# A nanobody against an Omp19 domain protein from Ciceribacter

A phenylalanine lies on a strand at the heart of this site, with valine, isoleucine and leucine nearby and charged residues around them. The target is an alkaline proteinase inhibitor/outer membrane lipoprotein Omp19 domain-containing protein from Ciceribacter, possibly a single domain of it. All structures and binding effects described here are computed, and none is measured.

Target sequence: MTPGRLIPASASRIAWFLFAMTITLLSAKAAGAGPEQFVGRWNVQSGGTGECTVELRSERNDGRFVARATACTGALASVRAWKPVPRGLSLLGRDETVIVTFEPVRGILFGRLVDGTLVAMRRMHD

Starting binder, a 120-residue nanobody: QVKLQQSGGGLVQPGGSLRLSCAASESVSPYSYMGWYRQAPGNQRELVATISYGGSTYYADSVKGRFTISRDNAKNTVYLQMNNLEPGDTAVYYCNLQAFITWHPPASYWGQGTQVTVSS

A model of the two together, with the target as the first chain:
Amino acid sequence: MTPGRLIPASASRIAWFLFAMTITLLSAKAAGAGPEQFVGRWNVQSGGTGECTVELRSERNDGRFVARATACTGALASVRAWKPVPRGLSLLGRDETVIVTFEPVRGILFGRLVDGTLVAMRRMHD
Amino acid sequence: QVKLQQSGGGLVQPGGSLRLSCAASESVSPYSYMGWYRQAPGNQRELVATISYGGSTYYADSVKGRFTISRDNAKNTVYLQMNNLEPGDTAVYYCNLQAFITWHPPASYWGQGTQVTVSS
Repeated sequence: MTPGRLIPASASRIAWFLFAMTITLLSAKAAGAGPEQFVGRWNVQSGGTGECTVELRSERNDGRFVARATACTGALASVRAWKPVPRGLSLLGRDETVIVTFEPVRGILFGRLVDGTLVAMRRMHD
Repeated sequence: QVKLQQSGGGLVQPGGSLRLSCAASESVSPYSYMGWYRQAPGNQRELVATISYGGSTYYADSVKGRFTISRDNAKNTVYLQMNNLEPGDTAVYYCNLQAFITWHPPASYWGQGTQVTVSS
């Protein structure tokens, strides 16, 4: 005795169109993701006890993106630049020496220094 | 505590091949590297190859192009395929797992070692 008011077929098709447009917009936004996805300030943990800040910037110096290390020690103190790589990014010193290459692991950038020290990098929330 | 159990190795003629395996006793953290080191008599232990959880590899120059490291994360196992073996590859080979632990020194675990001998 209760007439089920179901969504008409035309309303269902309208919802399908809106869903398809939403997907298209999201895809377009994802296609715009480049080096900018890494720009910002990062907390860097090295060797389980070392902690410092690395700022990745979009500006260039001699064709490389600028990076600034603050309170870093050892190899990380030499960071001057960075570049994107297929699976993440590399931190560079002077003369483009690679200090560490990071790959994303469950939202954390994770890498290994030449001496075998493990390094994790998390975006800072300011 | 993670235990690393190695298998493979043995005696092979120059130009031959061997495959080494190393299985961890429990699940391995995604924040980790597995790898192979080797030590010949009278020498220090040297890095041969490493692989990240995501599959990024590094090889020592002396083995590049002849050795291949691979990793099966579902089995917590790392492999070393050694092709075109030379007498200079004779050593004890050690598996290594190095895991990042937030706010602590990294955990480092070693397998028991396996002998590889390349000889006529």

Numbering runs sequentially along each chain rather than by an antibody scheme. The central phenylalanine is target Phe110, contacted by binder Tyr31 and Tyr33 in CDR1 and Phe100 in CDR3. Each round alters the binder and is compared with the current lead, initially the starting design.

## Round 1: glycine 54 to leucine

Computed for glycine 54 to leucine: tighter binding to the target. In CDR2, Gly54 only grazes target Arg87 and Glu103. Leucine packs against Glu103 and Val105, plausibly covering nonpolar surface that glycine leaves bare. Binder Tyr31 also gains a hydrogen bond to the Val105 backbone. This design becomes the current lead.

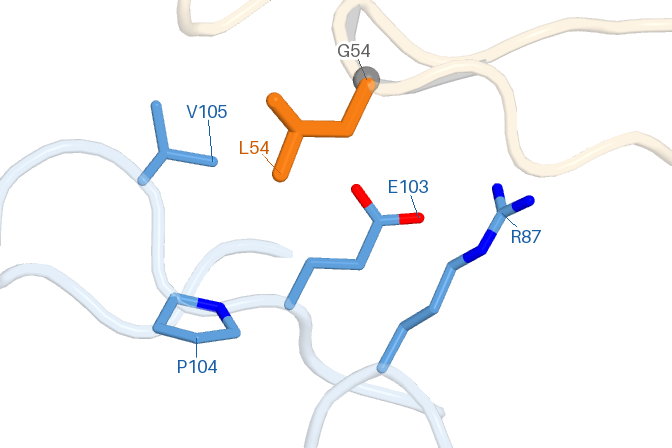
Glycine 54 to leucine near target Glu103 and Val105, with the old side chain gray, the new one orange and target residues blue. The close-ups each come from a single predicted structure, whose polar contacts are dashed; the discussion ignores those that don't recur across predictions.

## Round 2: glutamine 98 to lysine

The predicted outcome of glutamine 98 to lysine is a loss of binding. Gln98, in CDR3, hydrogen bonds to target Arg112 and the Gly116 backbone while packing against Leu118. Lysine keeps only the packing, and binder framework residue Tyr37 loses its own bond to Arg112. Lysine cannot accept a hydrogen bond from arginine, and their like charges probably repel.

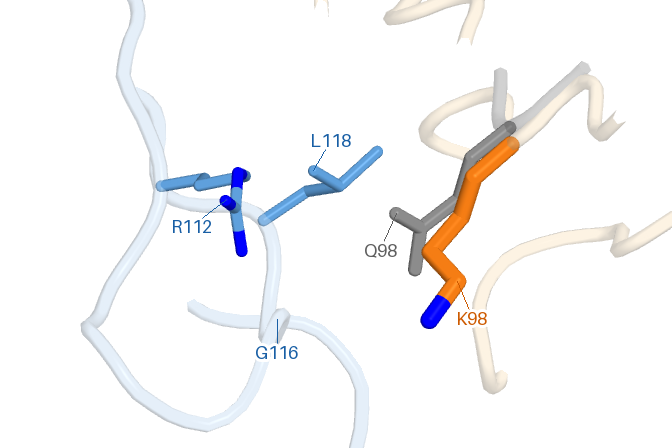
Glutamine 98 to lysine beside target Arg112, Gly116 and Leu118.

## Round 3: tyrosine 33 to serine, phenylalanine 100 to leucine

Tyrosine 33 to serine with phenylalanine 100 to leucine appears to impair modelled binding severely. In the lead, Tyr33 lies against target Phe110, Gly111, Arg112 and Leu118, and Phe100 against Gln45, Phe110, Leu118 and Ala120. The variant has no reliable pose. Removing both rings may hollow out the interface, though their shares cannot be separated.

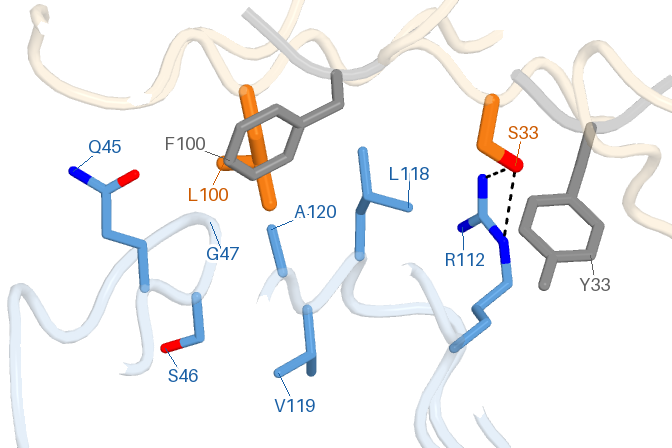
Tyrosine 33 to serine and phenylalanine 100 to leucine, with target Gln45, Arg112, Leu118 and Ala120.

## Round 4: histidine 104 to asparagine

After histidine 104 to asparagine, the binder is predicted to bind more loosely. In the current lead, this CDR3 histidine brushes the target loop at Gly47 and Gly48, whereas asparagine makes no lasting contact. Binder Phe100 gains packing on target Val119, and binder Trp103 on Arg122, so the contacts do not readily explain the loss.

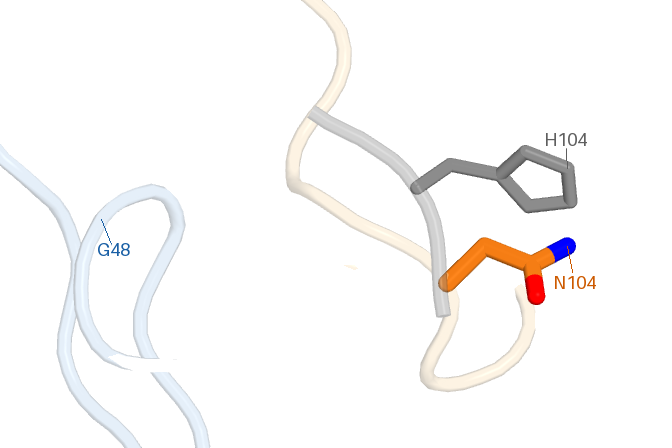
Histidine 104 to asparagine near target Gly48.

## Round 5: glutamine 98 to arginine

For glutamine 98 to arginine, the model expects binding to fall. Arginine retains the bond to the target Gly116 backbone but gives up Arg112 and Leu118. Binder Tyr37 again loses Arg112, and Phe100 loses target Gln45. Together with lysine, this suggests that positive charge is poorly suited beside Arg112.

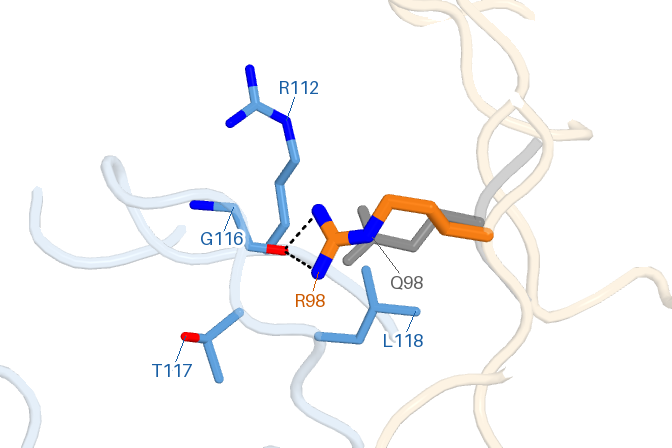
Glutamine 98 to arginine among target Arg112, Gly116 and Leu118.

## Round 6: serine 56 to proline

Computed for serine 56 to proline: much weaker binding. In the lead, this CDR2 serine hydrogen bonds to target Arg87 and Glu103. With proline, the binder cannot be placed with confidence. Proline lacks both a hydroxyl and a backbone NH and restricts the loop, any of which could matter.

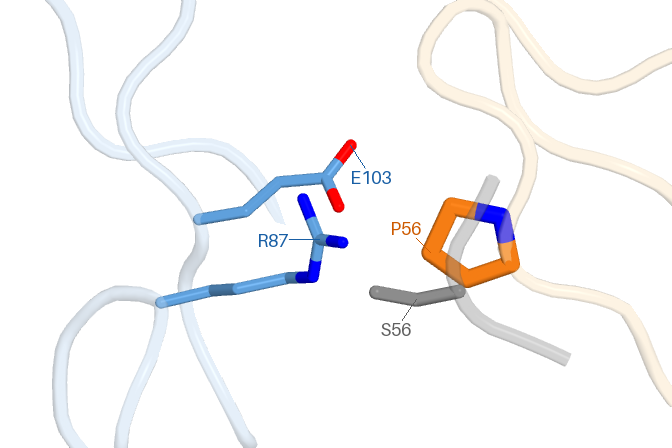
Serine 56 to proline facing target Arg87 and Glu103.

## Round 7: proline 30 to glutamate, tyrosine 33 to serine

The outcome of proline 30 to glutamate with tyrosine 33 to serine is a decline in predicted binding. In CDR1, Glu30 replaces proline's packing on target Arg106 with a salt bridge. Ser33 merely skims Leu118, abandoning the tyrosine's broad contact, and binder Tyr37 loses target Arg112. Binder Gln98 gains a bond to the Leu118 backbone, and Trp103 packs on Arg122. The missing ring plausibly outweighs these gains, but glutamate is never tested alone.

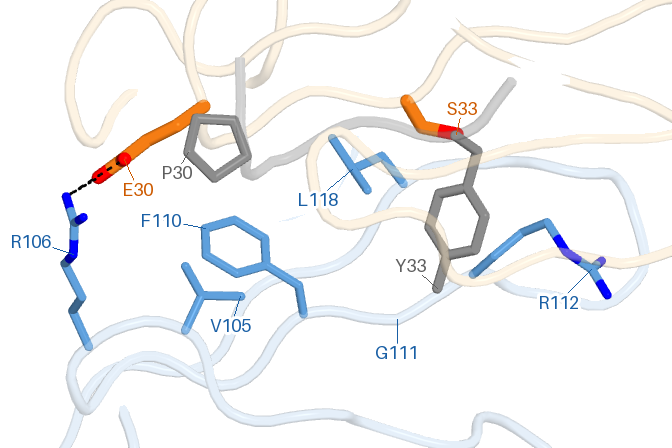
Proline 30 to glutamate and tyrosine 33 to serine, with target Arg106, Phe110, Arg112 and Leu118.

## Round 8: serine 32 to leucine

Serine 32 to leucine appears to weaken computed binding greatly. Ser32 makes only glancing contact with target Phe110, yet the variant yields no dependable pose. A bulky side chain may disturb CDR1 between its two tyrosines, although the contacts cannot establish this.

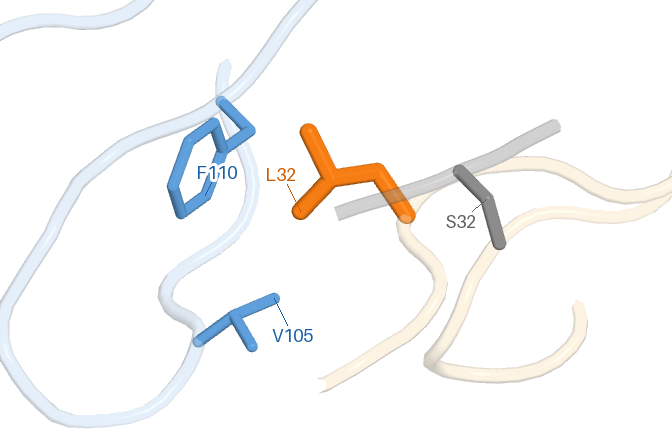
Serine 32 to leucine near target Val105 and Phe110.

## Round 9: phenylalanine 100 to aspartate, tryptophan 103 to tyrosine

After phenylalanine 100 to aspartate and tryptophan 103 to tyrosine, the binder is expected to bind far more loosely. In the lead, Phe100 covers a largely nonpolar patch, and Trp103, also in CDR3, rests on target Gln45 and Glu51. No trustworthy pose emerges. Burying aspartate against target Phe110 and Leu118 would probably be costly, but the smaller ring at 103 may contribute.

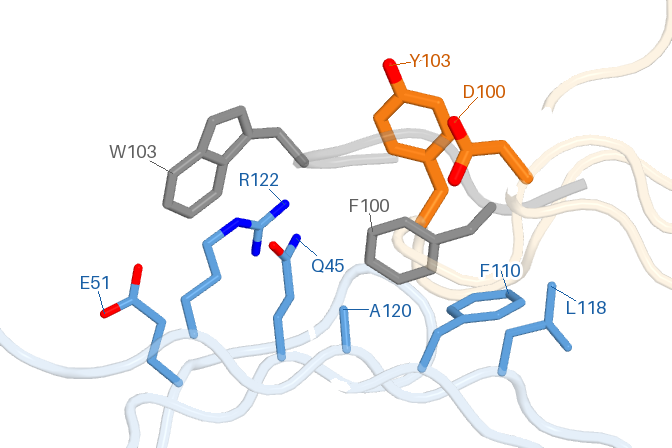
Phenylalanine 100 to aspartate and tryptophan 103 to tyrosine, laid onto the earlier design's pose near target Gln45, Glu51, Phe110 and Leu118.

## Round 10: glycine 55 to leucine, proline 106 to phenylalanine

For glycine 55 to leucine with proline 106 to phenylalanine, the model expects binding to drop. Gly55 in CDR2 lightly touches target Arg87, while leucine finds no steady partner. In CDR3, Phe106 packs on target Gly47 and Leu118 just as proline does. Binder Tyr31 loses its bond to the Val105 backbone. The added bulk reaches nothing new, and either substitution might unsettle its loop.

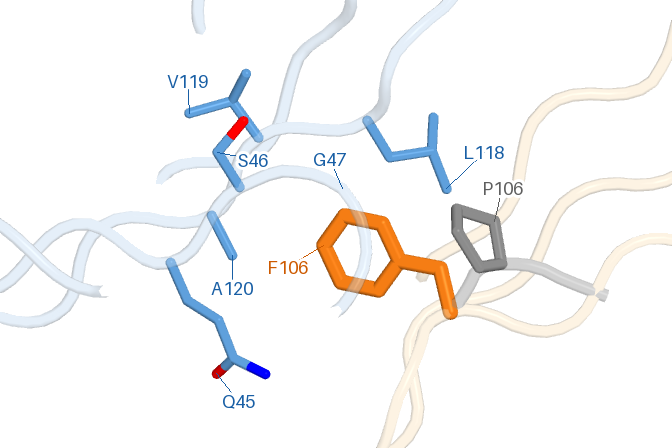
Proline 106 to phenylalanine near target Gly47 and Leu118.

## Round 11: phenylalanine 100 to tyrosine

Computed for phenylalanine 100 to tyrosine: essentially unaltered binding. The ring still packs on target Phe110, Leu118 and Ala120, while the contact with Gln45 becomes a hydrogen bond. That bond may only repay the cost of taking the hydroxyl out of water. The current lead keeps phenylalanine.

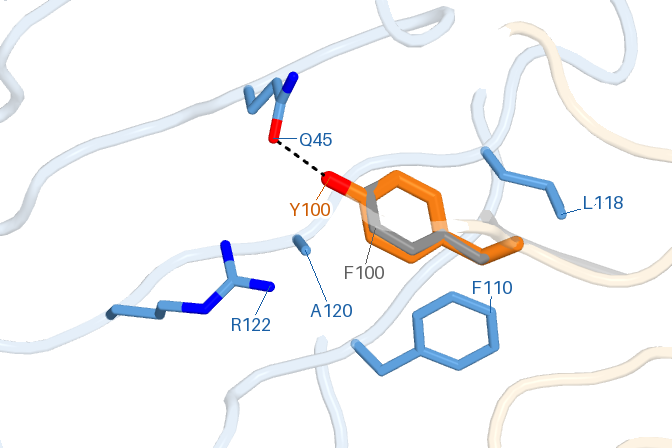
Phenylalanine 100 to tyrosine among target Gln45, Phe110, Leu118 and Ala120.

## Round 12: tyrosine 33 to glutamine, alanine 99 to leucine

The predicted outcome of tyrosine 33 to glutamine with alanine 99 to leucine is a large loss of binding. In the lead, Tyr33 spans target Phe110 to Arg112 and reaches Leu118, which Ala99 in CDR3 scarcely meets. The variant's placement is uncertain. Glutamine may be a poor substitute for a flat ring, or leucine may crowd CDR3.

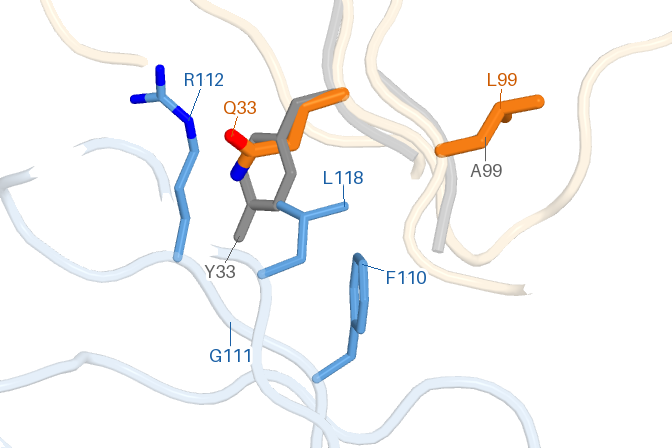
Tyrosine 33 to glutamine and alanine 99 to leucine, laid onto the earlier design's pose by target Phe110, Arg112 and Leu118.

## Round 13: serine 32 to alanine, serine 52 to threonine

Serine 32 to alanine with serine 52 to threonine appears to impair predicted binding sharply. In the lead, Ser32 grazes target Phe110, and Ser52 in CDR2 hydrogen bonds to Glu103. These modest changes leave no credible pose. The lost hydroxyl at 32 or the added methyl at 52 could be responsible. Since alanine is small, bulk alone cannot explain both results involving position 32.

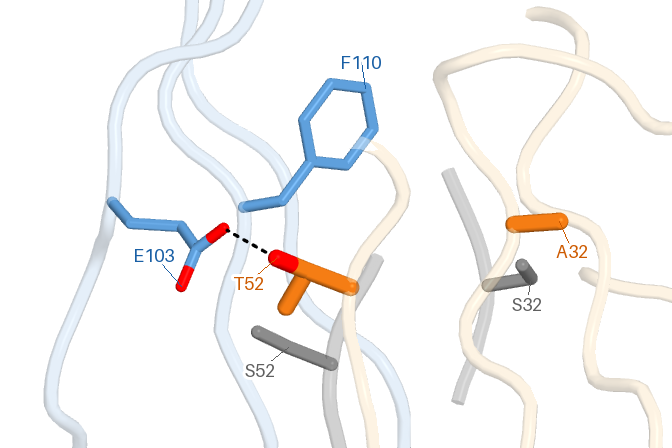
Serine 32 to alanine and serine 52 to threonine, with target Phe110 and Glu103.

## Round 14: tyrosine 31 to phenylalanine, tyrosine 33 to alanine

After tyrosine 31 to phenylalanine and tyrosine 33 to alanine, modelled binding is much looser. In the lead, Tyr31 packs on target Val105, Ile108 and Phe110 and bonds to the Val105 backbone. The variant, which lacks that hydroxyl and the Tyr33 ring over Phe110 and Leu118, has no convincing pose. Every variant lacking Tyr33 fares worse, which points to that ring, though each carries a second substitution.

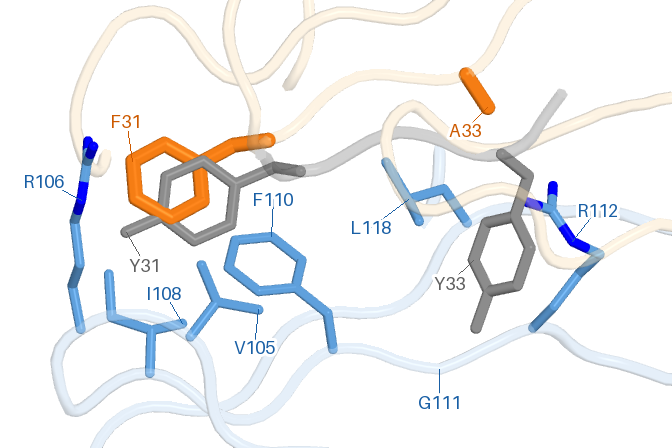
Tyrosine 31 to phenylalanine and tyrosine 33 to alanine, with target Val105, Ile108, Phe110 and Leu118.

## Round 15: tyrosine 31 to phenylalanine, proline 105 to asparagine

For tyrosine 31 to phenylalanine with proline 105 to asparagine, the model expects binding to rise greatly. Phe31 loses the backbone bond but keeps the packing on target Val105, Ile108 and Phe110. In CDR3, Pro105 brushes target Gly47 and Gly48, while asparagine has no stable contact. Binder Phe100 gains target Val119, and Trp103 gains packing on Asn43 and a backbone hydrogen bond to Gln45.

Removing proline may let CDR3 settle against the strands, but neither substitution can be credited alone. Phe31 is evidently tolerated here, which strengthens the suspicion of Ala33 in round 14. This design becomes the current lead.

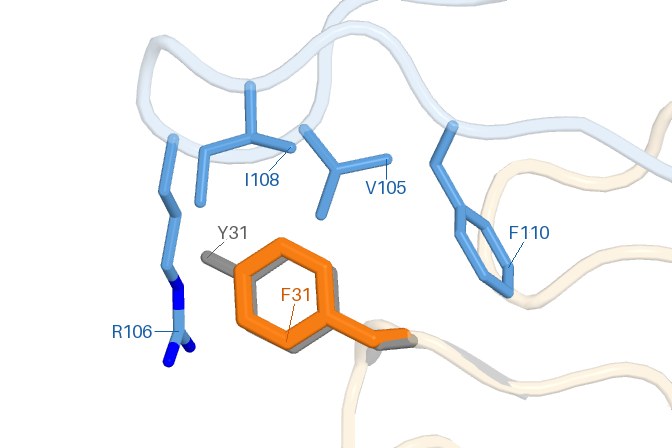
Tyrosine 31 to phenylalanine among target Val105, Arg106, Ile108 and Phe110.

## What this target wants from a binder

The best design carries glycine 54 to leucine, tyrosine 31 to phenylalanine and proline 105 to asparagine. Its interface is modelled with confidence, and its predicted binding is far better than at the start.

Final binder: QVKLQQSGGGLVQPGGSLRLSCAASESVSPFSYMGWYRQAPGNQRELVATISYLGSTYYADSVKGRFTISRDNAKNTVYLQMNNLEPGDTAVYYCNLQAFITWHNPASYWGQGTQVTVSS

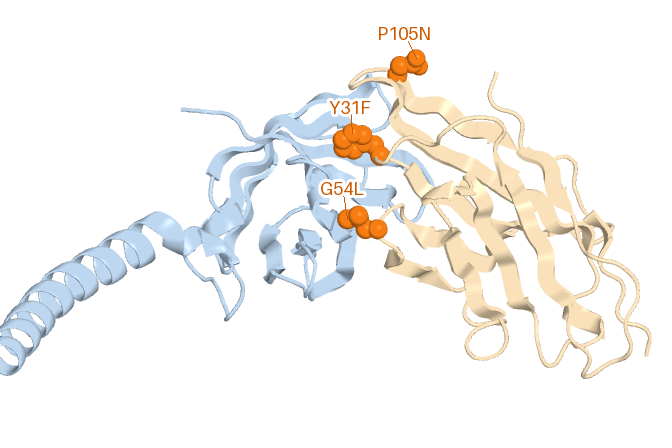
The final complex, with the target pale blue, the binder pale orange and side chains that differ from the start as orange spheres.

The predictions favor aromatic rings at binder positions 31, 33 and 100, covering target Phe110 and its nonpolar neighbors. Position 100 accepts phenylalanine or tyrosine, and the best design pairs Phe31 with Asn105. Leu54 extends the packing to target Val105, while Trp103, never changed alone, spreads over Asn43, Gln45 and Ala120 through Arg122.

Around this core, the predictions favor neutral hydrogen-bonding groups: binder Gln98 and Tyr37 for target Arg112, and binder Ser52 and Ser56 for target Glu103. Ser32 and His104, which finally bonds to target Glu51, also seem worth keeping. The models argue against positive charge at 98, proline at 56, leucine at 32 and, on evidence from paired substitutions only, giving up the rings at 33 or 100.